Q: How does an antibody grip a surface where acidic side chains and exposed backbone lie among small hydrophobic patches? That is the problem posed by this site on a DUF2188 domain-containing protein from Burkholderiaceae.

The target is: MTTIYFVKTGAHYLCPGEDGDVGITPSIEEAGHFLSYEEAERAAREHADPGYQIITTILEQGPLGKA

The starting antibody Fv is: VH: QVQLVQSGAEVKKPGSSVKVSCKASGGTLSNSAISWVRQAPGQGLEWMGWIIAINGKTNYAQKFQGRVIITADESSNTAYMELNSLKSEDTAVYYCAKGPSINFGGRPYYYLRVLDIWGQGTMVTVSS VL: DIVLTQTPLSLPVSLGDQASISCRSSQSLVNSFGRTNLHWYLQKPGQSPKLLIYKVSRRASGVPDRFSGSGSGTDFTLKISRVEAEDLGVYFCSQVGKGGLHTFGAGTKLELK

Co-folded model of the target and the binder:
């Protein structure tokens, strides 16, 4: 059971970008996840627009592919 | 907070080489991309290149390609810049500077677009 | 190659004045993600450069709100609403392009009249 975090900025999520930049994607499946709240918050302050959200999810207990 | 401490001033003759060190304290360089920037007396800033400390990948400004070697030693938490075939126009203060890193899924991703922490600078004087 | 042109090169002021520094790029600085990696650094006399503003308008940690950045595309401005003695020094704009390559403007010296 692993708690992971995403940074949501508007309708997008922070992700690895190109050429040493931080990108954004509308797809949570392509989003970059963080292993701590502190890392997610720091990234959000530096790369997301004001009003960002930190989305918390649990990786090992609820596979997204199974209903 | 991370601090970058550089080696002391050097006086060199034309044709020789210099190697400047940049040691991090209060954090690790392995999660960072480190750039070297120089400033000739009374002049502006000139970016020389960067290194990603953990894997040794580098990129150099075209002007310095073939003369500059940037390295990092993870065990000593130190980056180095070596400039070869020195000329009088290489007289400058040499700075190391780092950008922040982001860990996606526990893997560092090196943000190369800003330099938020700077070393104190190392004066290198090239004179005959 | 991208060229950054700063104006003025020297800006004499009195303490308490408003100051405005321009940075113009030879090409648009908007990247493929719609982001603009245009930054401002302050180098005080005898010191290393220090990050002041990043991504056009975002203040670095500890930077007072009298500093503001604005602009888009090719034209960018740094403003100081009321100059204090600690603000004196040389201001550099910079851009970062493909491959993480940095370019700096020539600098603007903010100095007392």

A: Every structure and binding effect discussed here is computed, not measured. Binder residues carry VH or VL and are numbered sequentially along each chain, not by an antibody scheme; residues without a prefix are the target's. Each round starts from the incumbent, the best design so far.

Q: The opening swap is VH F104→V, in CDR-H3, where the phenylalanine rests against C15, P16, G32 and F34. Does it strengthen the hold on the target?

A: No, predicted binding gets far weaker, and no reliable pose emerges. Valine is short and branched, and probably cannot span the patch that the ring covers. The starting design stays.

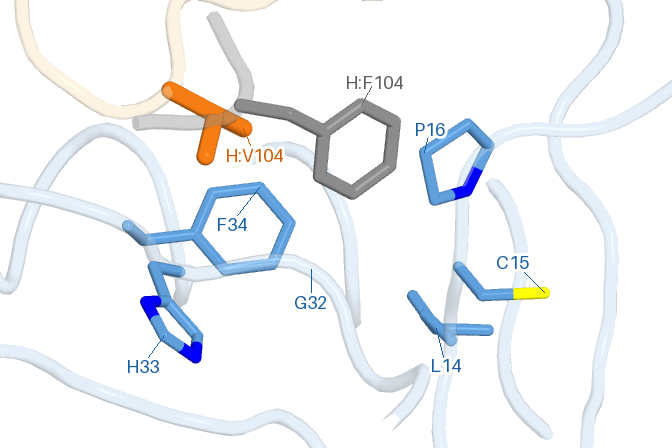
VH F104→V beside C15, P16, G32 and F34, with the old side chain gray, the new one orange and target residues blue. In every panel, a dashed line is a polar contact in that particular model; a bond that most other predictions lack is treated as absent in the text.

Q: Its neighbor, VH G105, makes a backbone-to-backbone hydrogen bond with H33. Does VH G105→A improve on the incumbent?

A: No, computed binding declines sharply, and the swap is dropped. The complex cannot be placed with confidence. The contacts leave this unexplained, since alanine has the same backbone groups to offer H33.

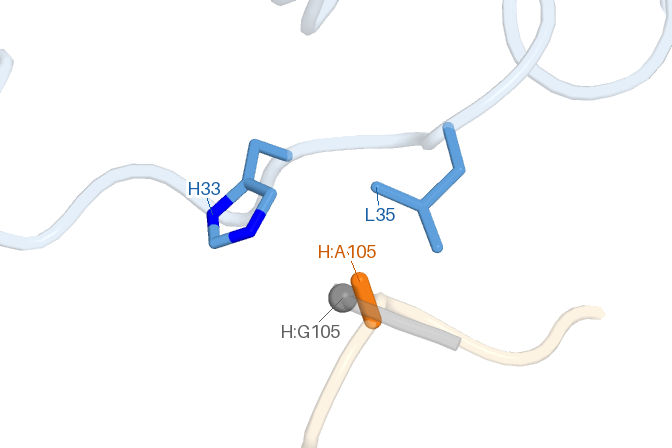
VH G105→A near target H33 and L35.

Q: VH Y111 in CDR-H3 touches D21, V22 and H47, while framework residue VL Y54 lies against E46. True or false: VH Y111→S with VL Y54→W makes a weaker binder.

A: True, it is predicted to be much weaker, with no trustworthy pose, so neither is kept. Serine may leave a gap, or tryptophan may crowd the target's helix; this round cannot separate the two.

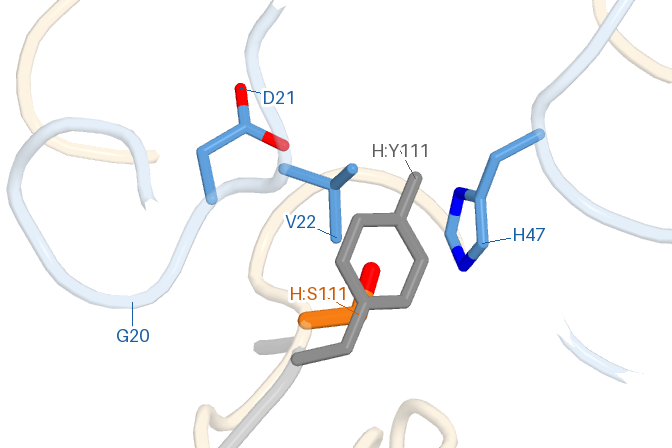
VH Y111→S with target D21, V22 and H47.

Q: VH Y109 contacts P16, G20 and D21 and hydrogen-bonds to the backbone of G17 and D21. VL N37, in CDR-L1, hydrogen-bonds to D21. Do VH Y109→F and VL N37→H strengthen the hold?

A: Yes, modelled binding strengthens greatly, and this becomes the incumbent. VH F109 gives up the hydrogen bonds but keeps the packing and adds V22. VL H37 still bonds to D21 and now also leans on it. Elsewhere, VH R107 gains contact with P16 and bonds to the backbone of E30 and A31, while hydrogen bonds from VH N103 to E39, VL K55 to H47 and VL R58 to A48 disappear. Closer packing around D21 may outweigh those losses, but neither swap can be credited alone.

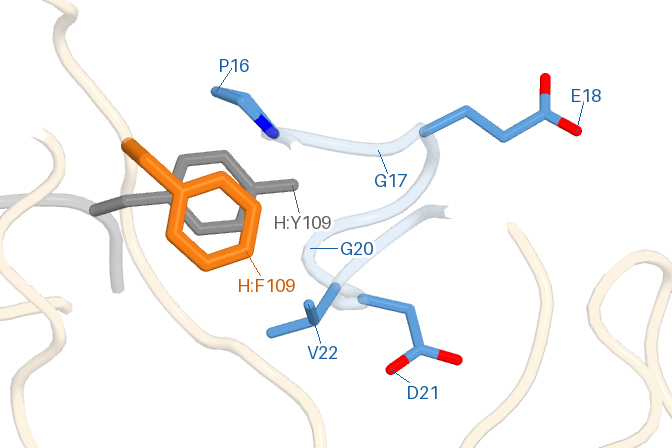
VH Y109→F among target P16, G17, G20, D21 and V22.

Q: VH F104 now touches V22 as well as its original patch, and VL G100 in CDR-L3 grazes D19. Is binding improved by VH F104→Y with VL G100→L?

A: No, it is expected to fall steeply, and the incumbent stands. There is no dependable pose to inspect. Both swaps add bulk, so crowding at either position is plausible.

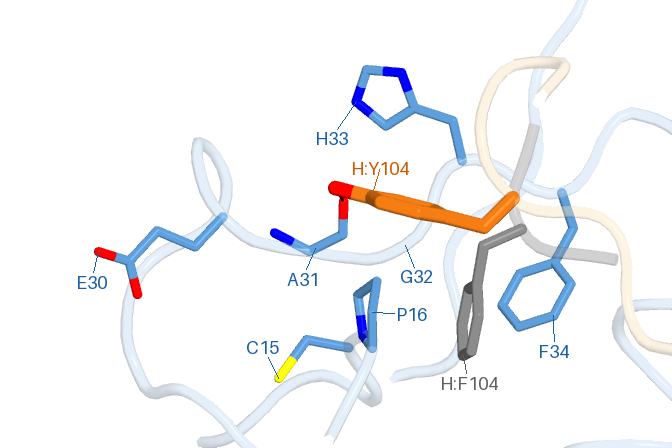
VH F104→Y beside target C15, P16, G32 and F34.

Q: Between them, VH F109 and VH Y111 cover P16, G20, D21, V22 and H47. True or false: VH F109→S with VH Y111→S weakens binding.

A: True, the predicted loss is large, and both rings stay. No convincing bound arrangement appears, probably because two small polar side chains cannot replace the broad aromatic surfaces around D21 and V22.

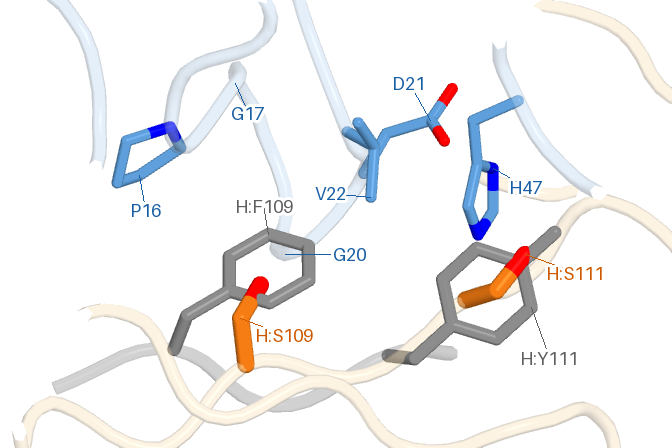
VH F109→S and VH Y111→S with target P16, G20, D21, V22 and H47.

Q: VL F33 in CDR-L1 lies across G17, E18, D21, V22 and G23. Does VL F33→Y tighten the grip?

A: Yes, computed binding strengthens, and the swap joins the incumbent. The ring still covers G17, D21 and G23, and the residue gains a hydrogen bond to the backbone of E18. The likely advantage is a hydroxyl that satisfies exposed backbone while the flat ring stays against the glycines.

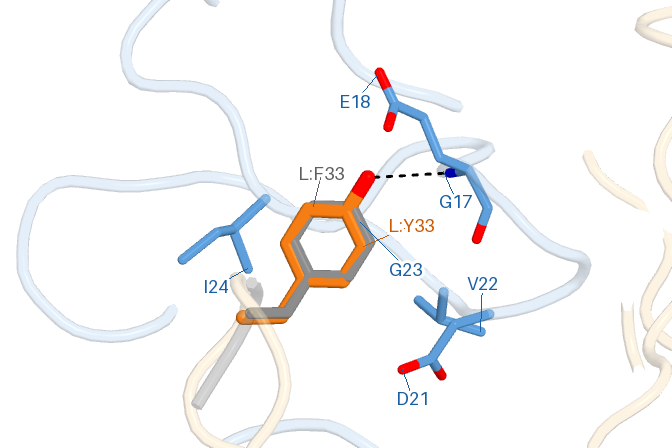
VL F33→Y over target G17, E18, D21 and G23.

Q: VH R107 in CDR-H3 touches P16 and bonds to the backbone of E30 and A31; VL G100 only brushes D19. Does VH R107→T with VL G100→P improve on the incumbent?

A: No, predicted binding declines, and the pair is set aside. Threonine keeps P16 but loses the backbone bonds, presumably for lack of reach. Proline makes no lasting target contact. VL K98 also leaves D19, while VH R113 settles against D19 and G20. Either swap could be responsible.

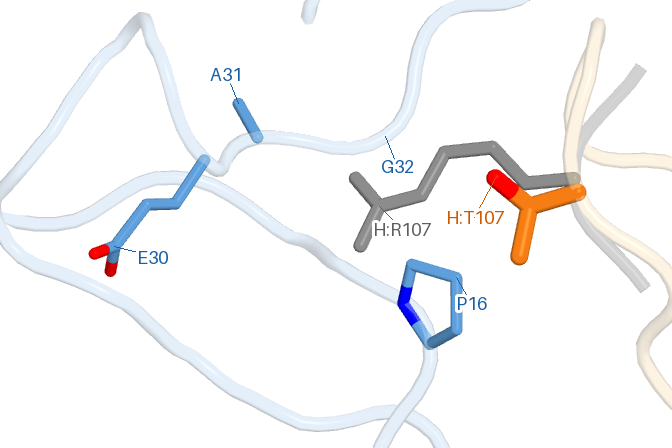
VH R107→T near target P16, E30 and A31.

Q: True or false: VL G100→I alone, replacing the glycine that skims D19, makes a weaker binder.

A: True, it is modelled as far weaker, so glycine stays. Isoleucine does pack against D19, but VH R107 loses P16, E30 and A31. Added bulk here may shift the binder enough to spoil contacts made by the other chain.

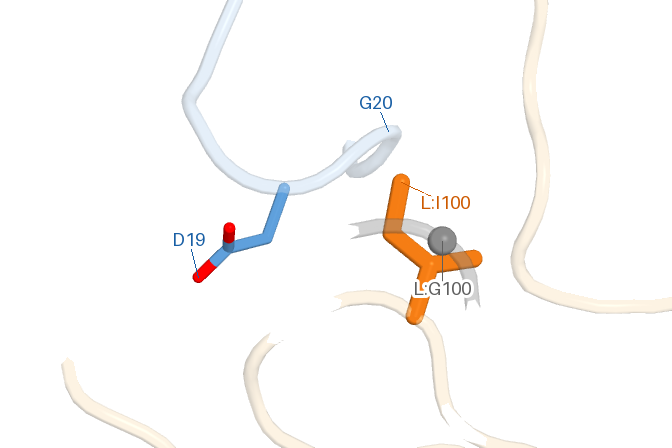
VL G100→I beside target D19 and G20.

Q: VL Y33 covers G17, D21 and G23 and bonds to the backbone of E18. Does VL Y33→K strengthen the hold on this acidic stretch?

A: No, expected binding gets much weaker, and tyrosine is retained. Lysine finds no stable partner. VH R113 gains a salt bridge to D19 and VL R58 switches its own from E46 to D49, while VL Y54 loses its hydrogen bond to E46. A flexible positive side chain apparently cannot stand in for the ring, even with acids nearby.

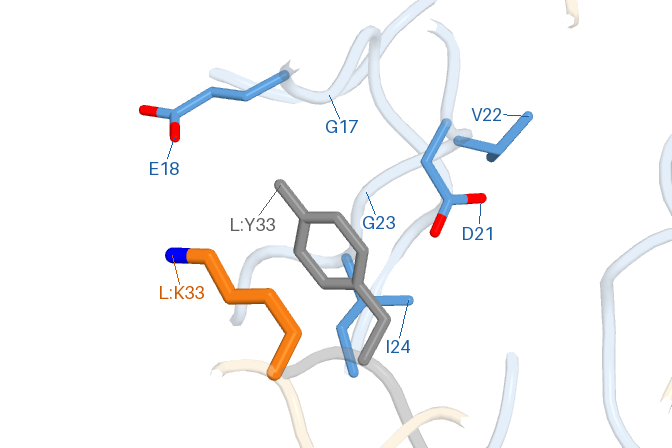
VL Y33→K with target G17, E18, D21 and G23.

Q: VH Y111 sits against D21, V22 and H47. Compared with the incumbent, does VH Y111→S on its own bind better?

A: No, computed binding drops heavily, and the swap is discarded. Serine merely brushes G20. VH R107 loses its bonds to E30 and A31, and VL Y54 its bond to E46, although VH I102 picks up A43. The tyrosine probably both fills space and steadies the surrounding interface.

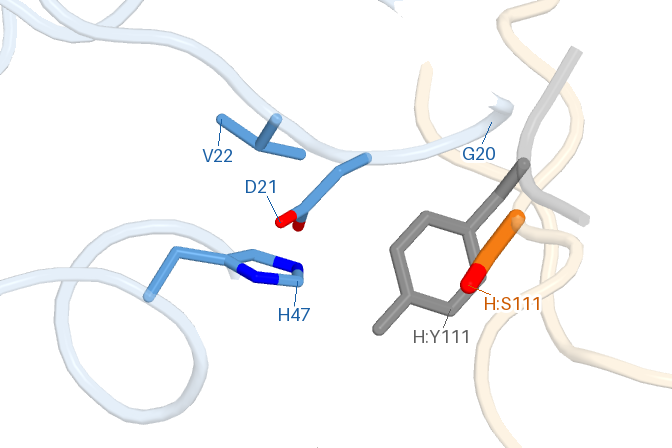
VH Y111→S near target G20, D21, V22 and H47.

Q: VH F104 occupies the patch of C15, P16, V22, G32 and F34, and VL Y33 spans G17, E18, D21 and G23. True or false: VH F104→L with VL Y33→Q weakens binding.

A: True, by a wide margin in the prediction, and the incumbent is unchanged. No credible pose is found. Losing two flat rings is a likely cause, though their shares are unknown.

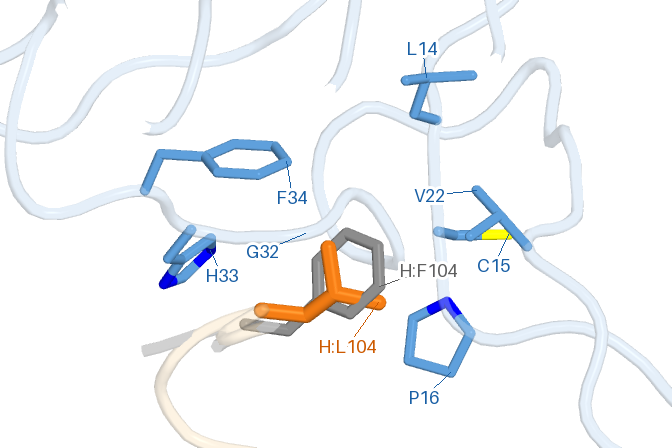
VH F104→L among target C15, P16, V22, G32 and F34.

Q: Does VL Y33→I, replacing the ring on G17, D21 and G23 and its bond to E18, strengthen binding?

A: No, modelled binding gets weaker, so tyrosine remains. Isoleucine makes only glancing contact with D21 through I24. VL R35 stops packing against V22 and VL R58 loses its salt bridge to E46, while VH I102 gains A43. Hydrophobicity alone seems insufficient without a ring's shape and reach.

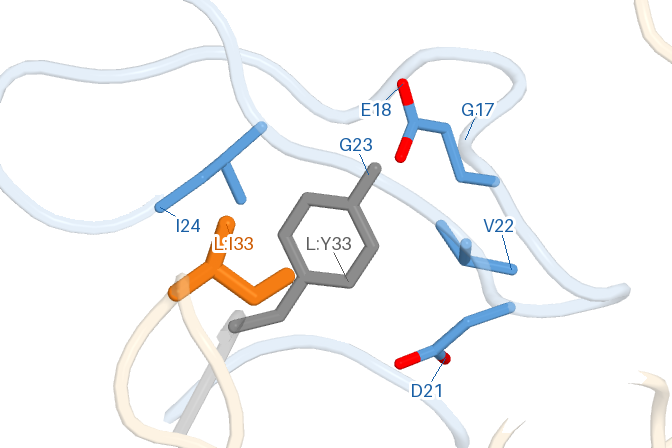
VL Y33→I beside target D21, V22, G23 and I24.

Q: Suppose VL Y33→I, at that same stretch, comes with VL G100→L at the edge of D19. Does that version improve on the incumbent?

A: No, predicted binding declines severely, and neither is adopted. Isoleucine hardly reaches D21 and V22. Leucine presses on D19 and G20, and VH R107 again loses P16, E30 and A31. The decline is greater than with VL Y33→I alone, suggesting that bulk at VL position 100 carries its own cost.

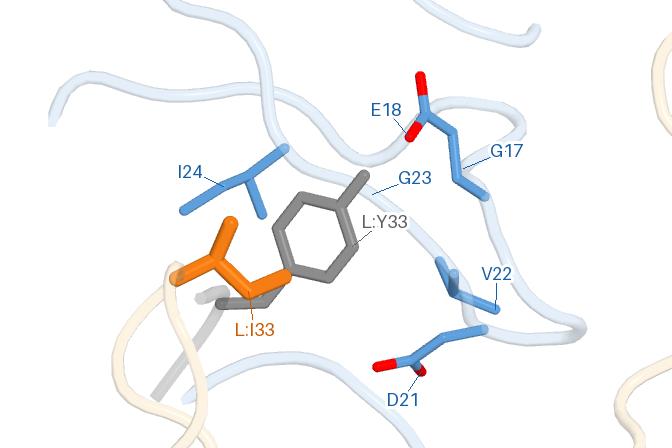
VL Y33→I with target G17, E18, D21 and V22.

Q: In CDR-H3, VH N103 lightly touches H33, F34 and E39, and VH G105 hydrogen-bonds to H33 through its backbone. True or false: VH N103→T with VH G105→Y makes a weaker binder.

A: False, it is computed to be stronger and becomes the incumbent. VH Y105 keeps the backbone-to-backbone bond and lays its ring against H33 and L35, while VH T103 just grazes H33 and F34. The ring may earn packing that alanine was too short to supply, but the threonine could also contribute, as neither swap appears alone.

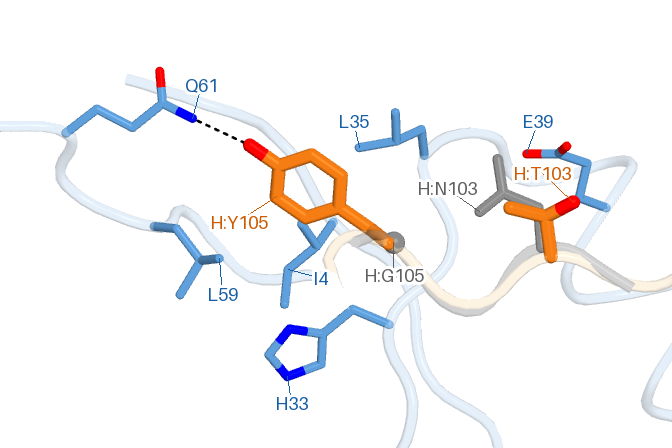
VH G105→Y and VH N103→T near target H33, L35 and E39.

Q: VH F104 rests on C15, P16, G32 and F34 in this incumbent. Does VH F104→Y by itself strengthen the hold?

A: No, predicted binding gets far weaker, and phenylalanine stays. Tyrosine touches the same residues, and VH R113 gains contact with G20, so the contacts do not explain the loss. One possibility is that the hydroxyl sheds water without finding a hydrogen-bond partner.

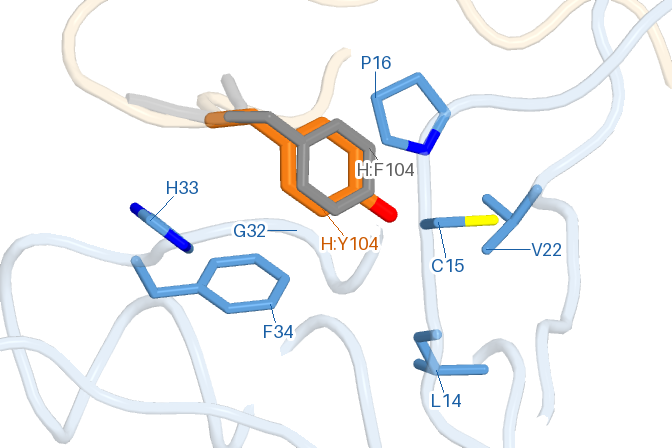
VH F104→Y against target C15, P16, G32 and F34.

Q: VH F109 covers P16, G20, D21 and V22. VL R35 in CDR-L1 forms a salt bridge with D21 and bonds to the backbone of V22 and H47. Is binding improved by VH F109→G with VL R35→K?

A: No, it is expected to decline greatly, and both are dropped. The bound geometry is too uncertain to read. Glycine removes the ring, and lysine keeps the charge but lacks arginine's forked array of hydrogen-bond donors; either could matter.

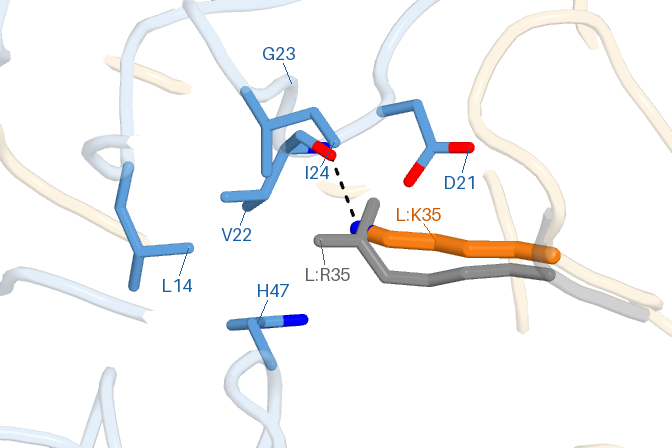
VL R35→K near target D21, V22 and H47.

Q: True or false: VL G100→N, putting a polar side chain where glycine scarcely meets D19, weakens binding.

A: True, modelled binding is much weaker, and the incumbent holds. Asparagine rests on D19 and bonds to its backbone, and VH R113 gains G20, but VL K98 loses D19. As with isoleucine and leucine, a side chain that reaches D19 seems to disturb more than it adds.

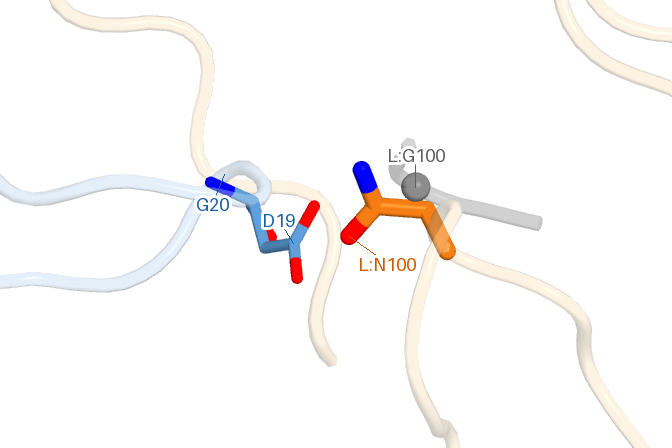
VL G100→N beside target D19 and G20.

Q: Which design comes out best overall?

A: The one carrying VH N103→T, VH G105→Y, VH Y109→F, VL F33→Y and VL N37→H. It is predicted to bind far better than the start, with a confidently modelled interface.

Its sequence is: VH: QVQLVQSGAEVKKPGSSVKVSCKASGGTLSNSAISWVRQAPGQGLEWMGWIIAINGKTNYAQKFQGRVIITADESSNTAYMELNSLKSEDTAVYYCAKGPSITFYGRPFYYLRVLDIWGQGTMVTVSS VL: DIVLTQTPLSLPVSLGDQASISCRSSQSLVNSYGRTHLHWYLQKPGQSPKLLIYKVSRRASGVPDRFSGSGSGTDFTLKISRVEAEDLGVYFCSQVGKGGLHTFGAGTKLELK

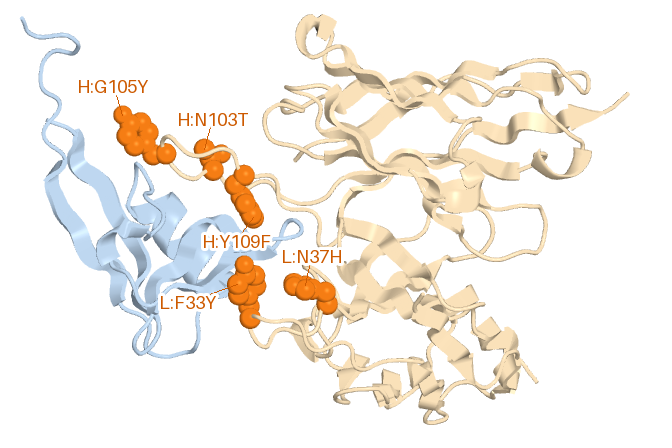
The whole final complex, with the target pale blue, the binder pale orange and side chains that differ from the start as orange spheres.

Q: So what does this target want from a binder?

A: The predictions favor aromatic rings matched to their surroundings: phenylalanine at VH 104 against C15, P16, G32 and F34, tyrosine at VH 111 against D21, V22 and H47, and tyrosine at VL 33, where it can bond to the backbone of E18. They also favor VH F109 with VL H37, and VH T103 with VH Y105, though only as pairs.

Polar contacts surround these rings in the model. VL N31, VL R35 and VL H37 converge on D21; VL Y54, VL K55 and VL R58 meet E46; and VH R107, VH L112 and VH R113 bond to target backbone. Their individual worth is not isolated.

The predictions argue against trading those rings for small or flexible side chains, adding a hydroxyl at VH 104, or replacing the glycine at VL 100, where new contacts with D19 come with losses elsewhere.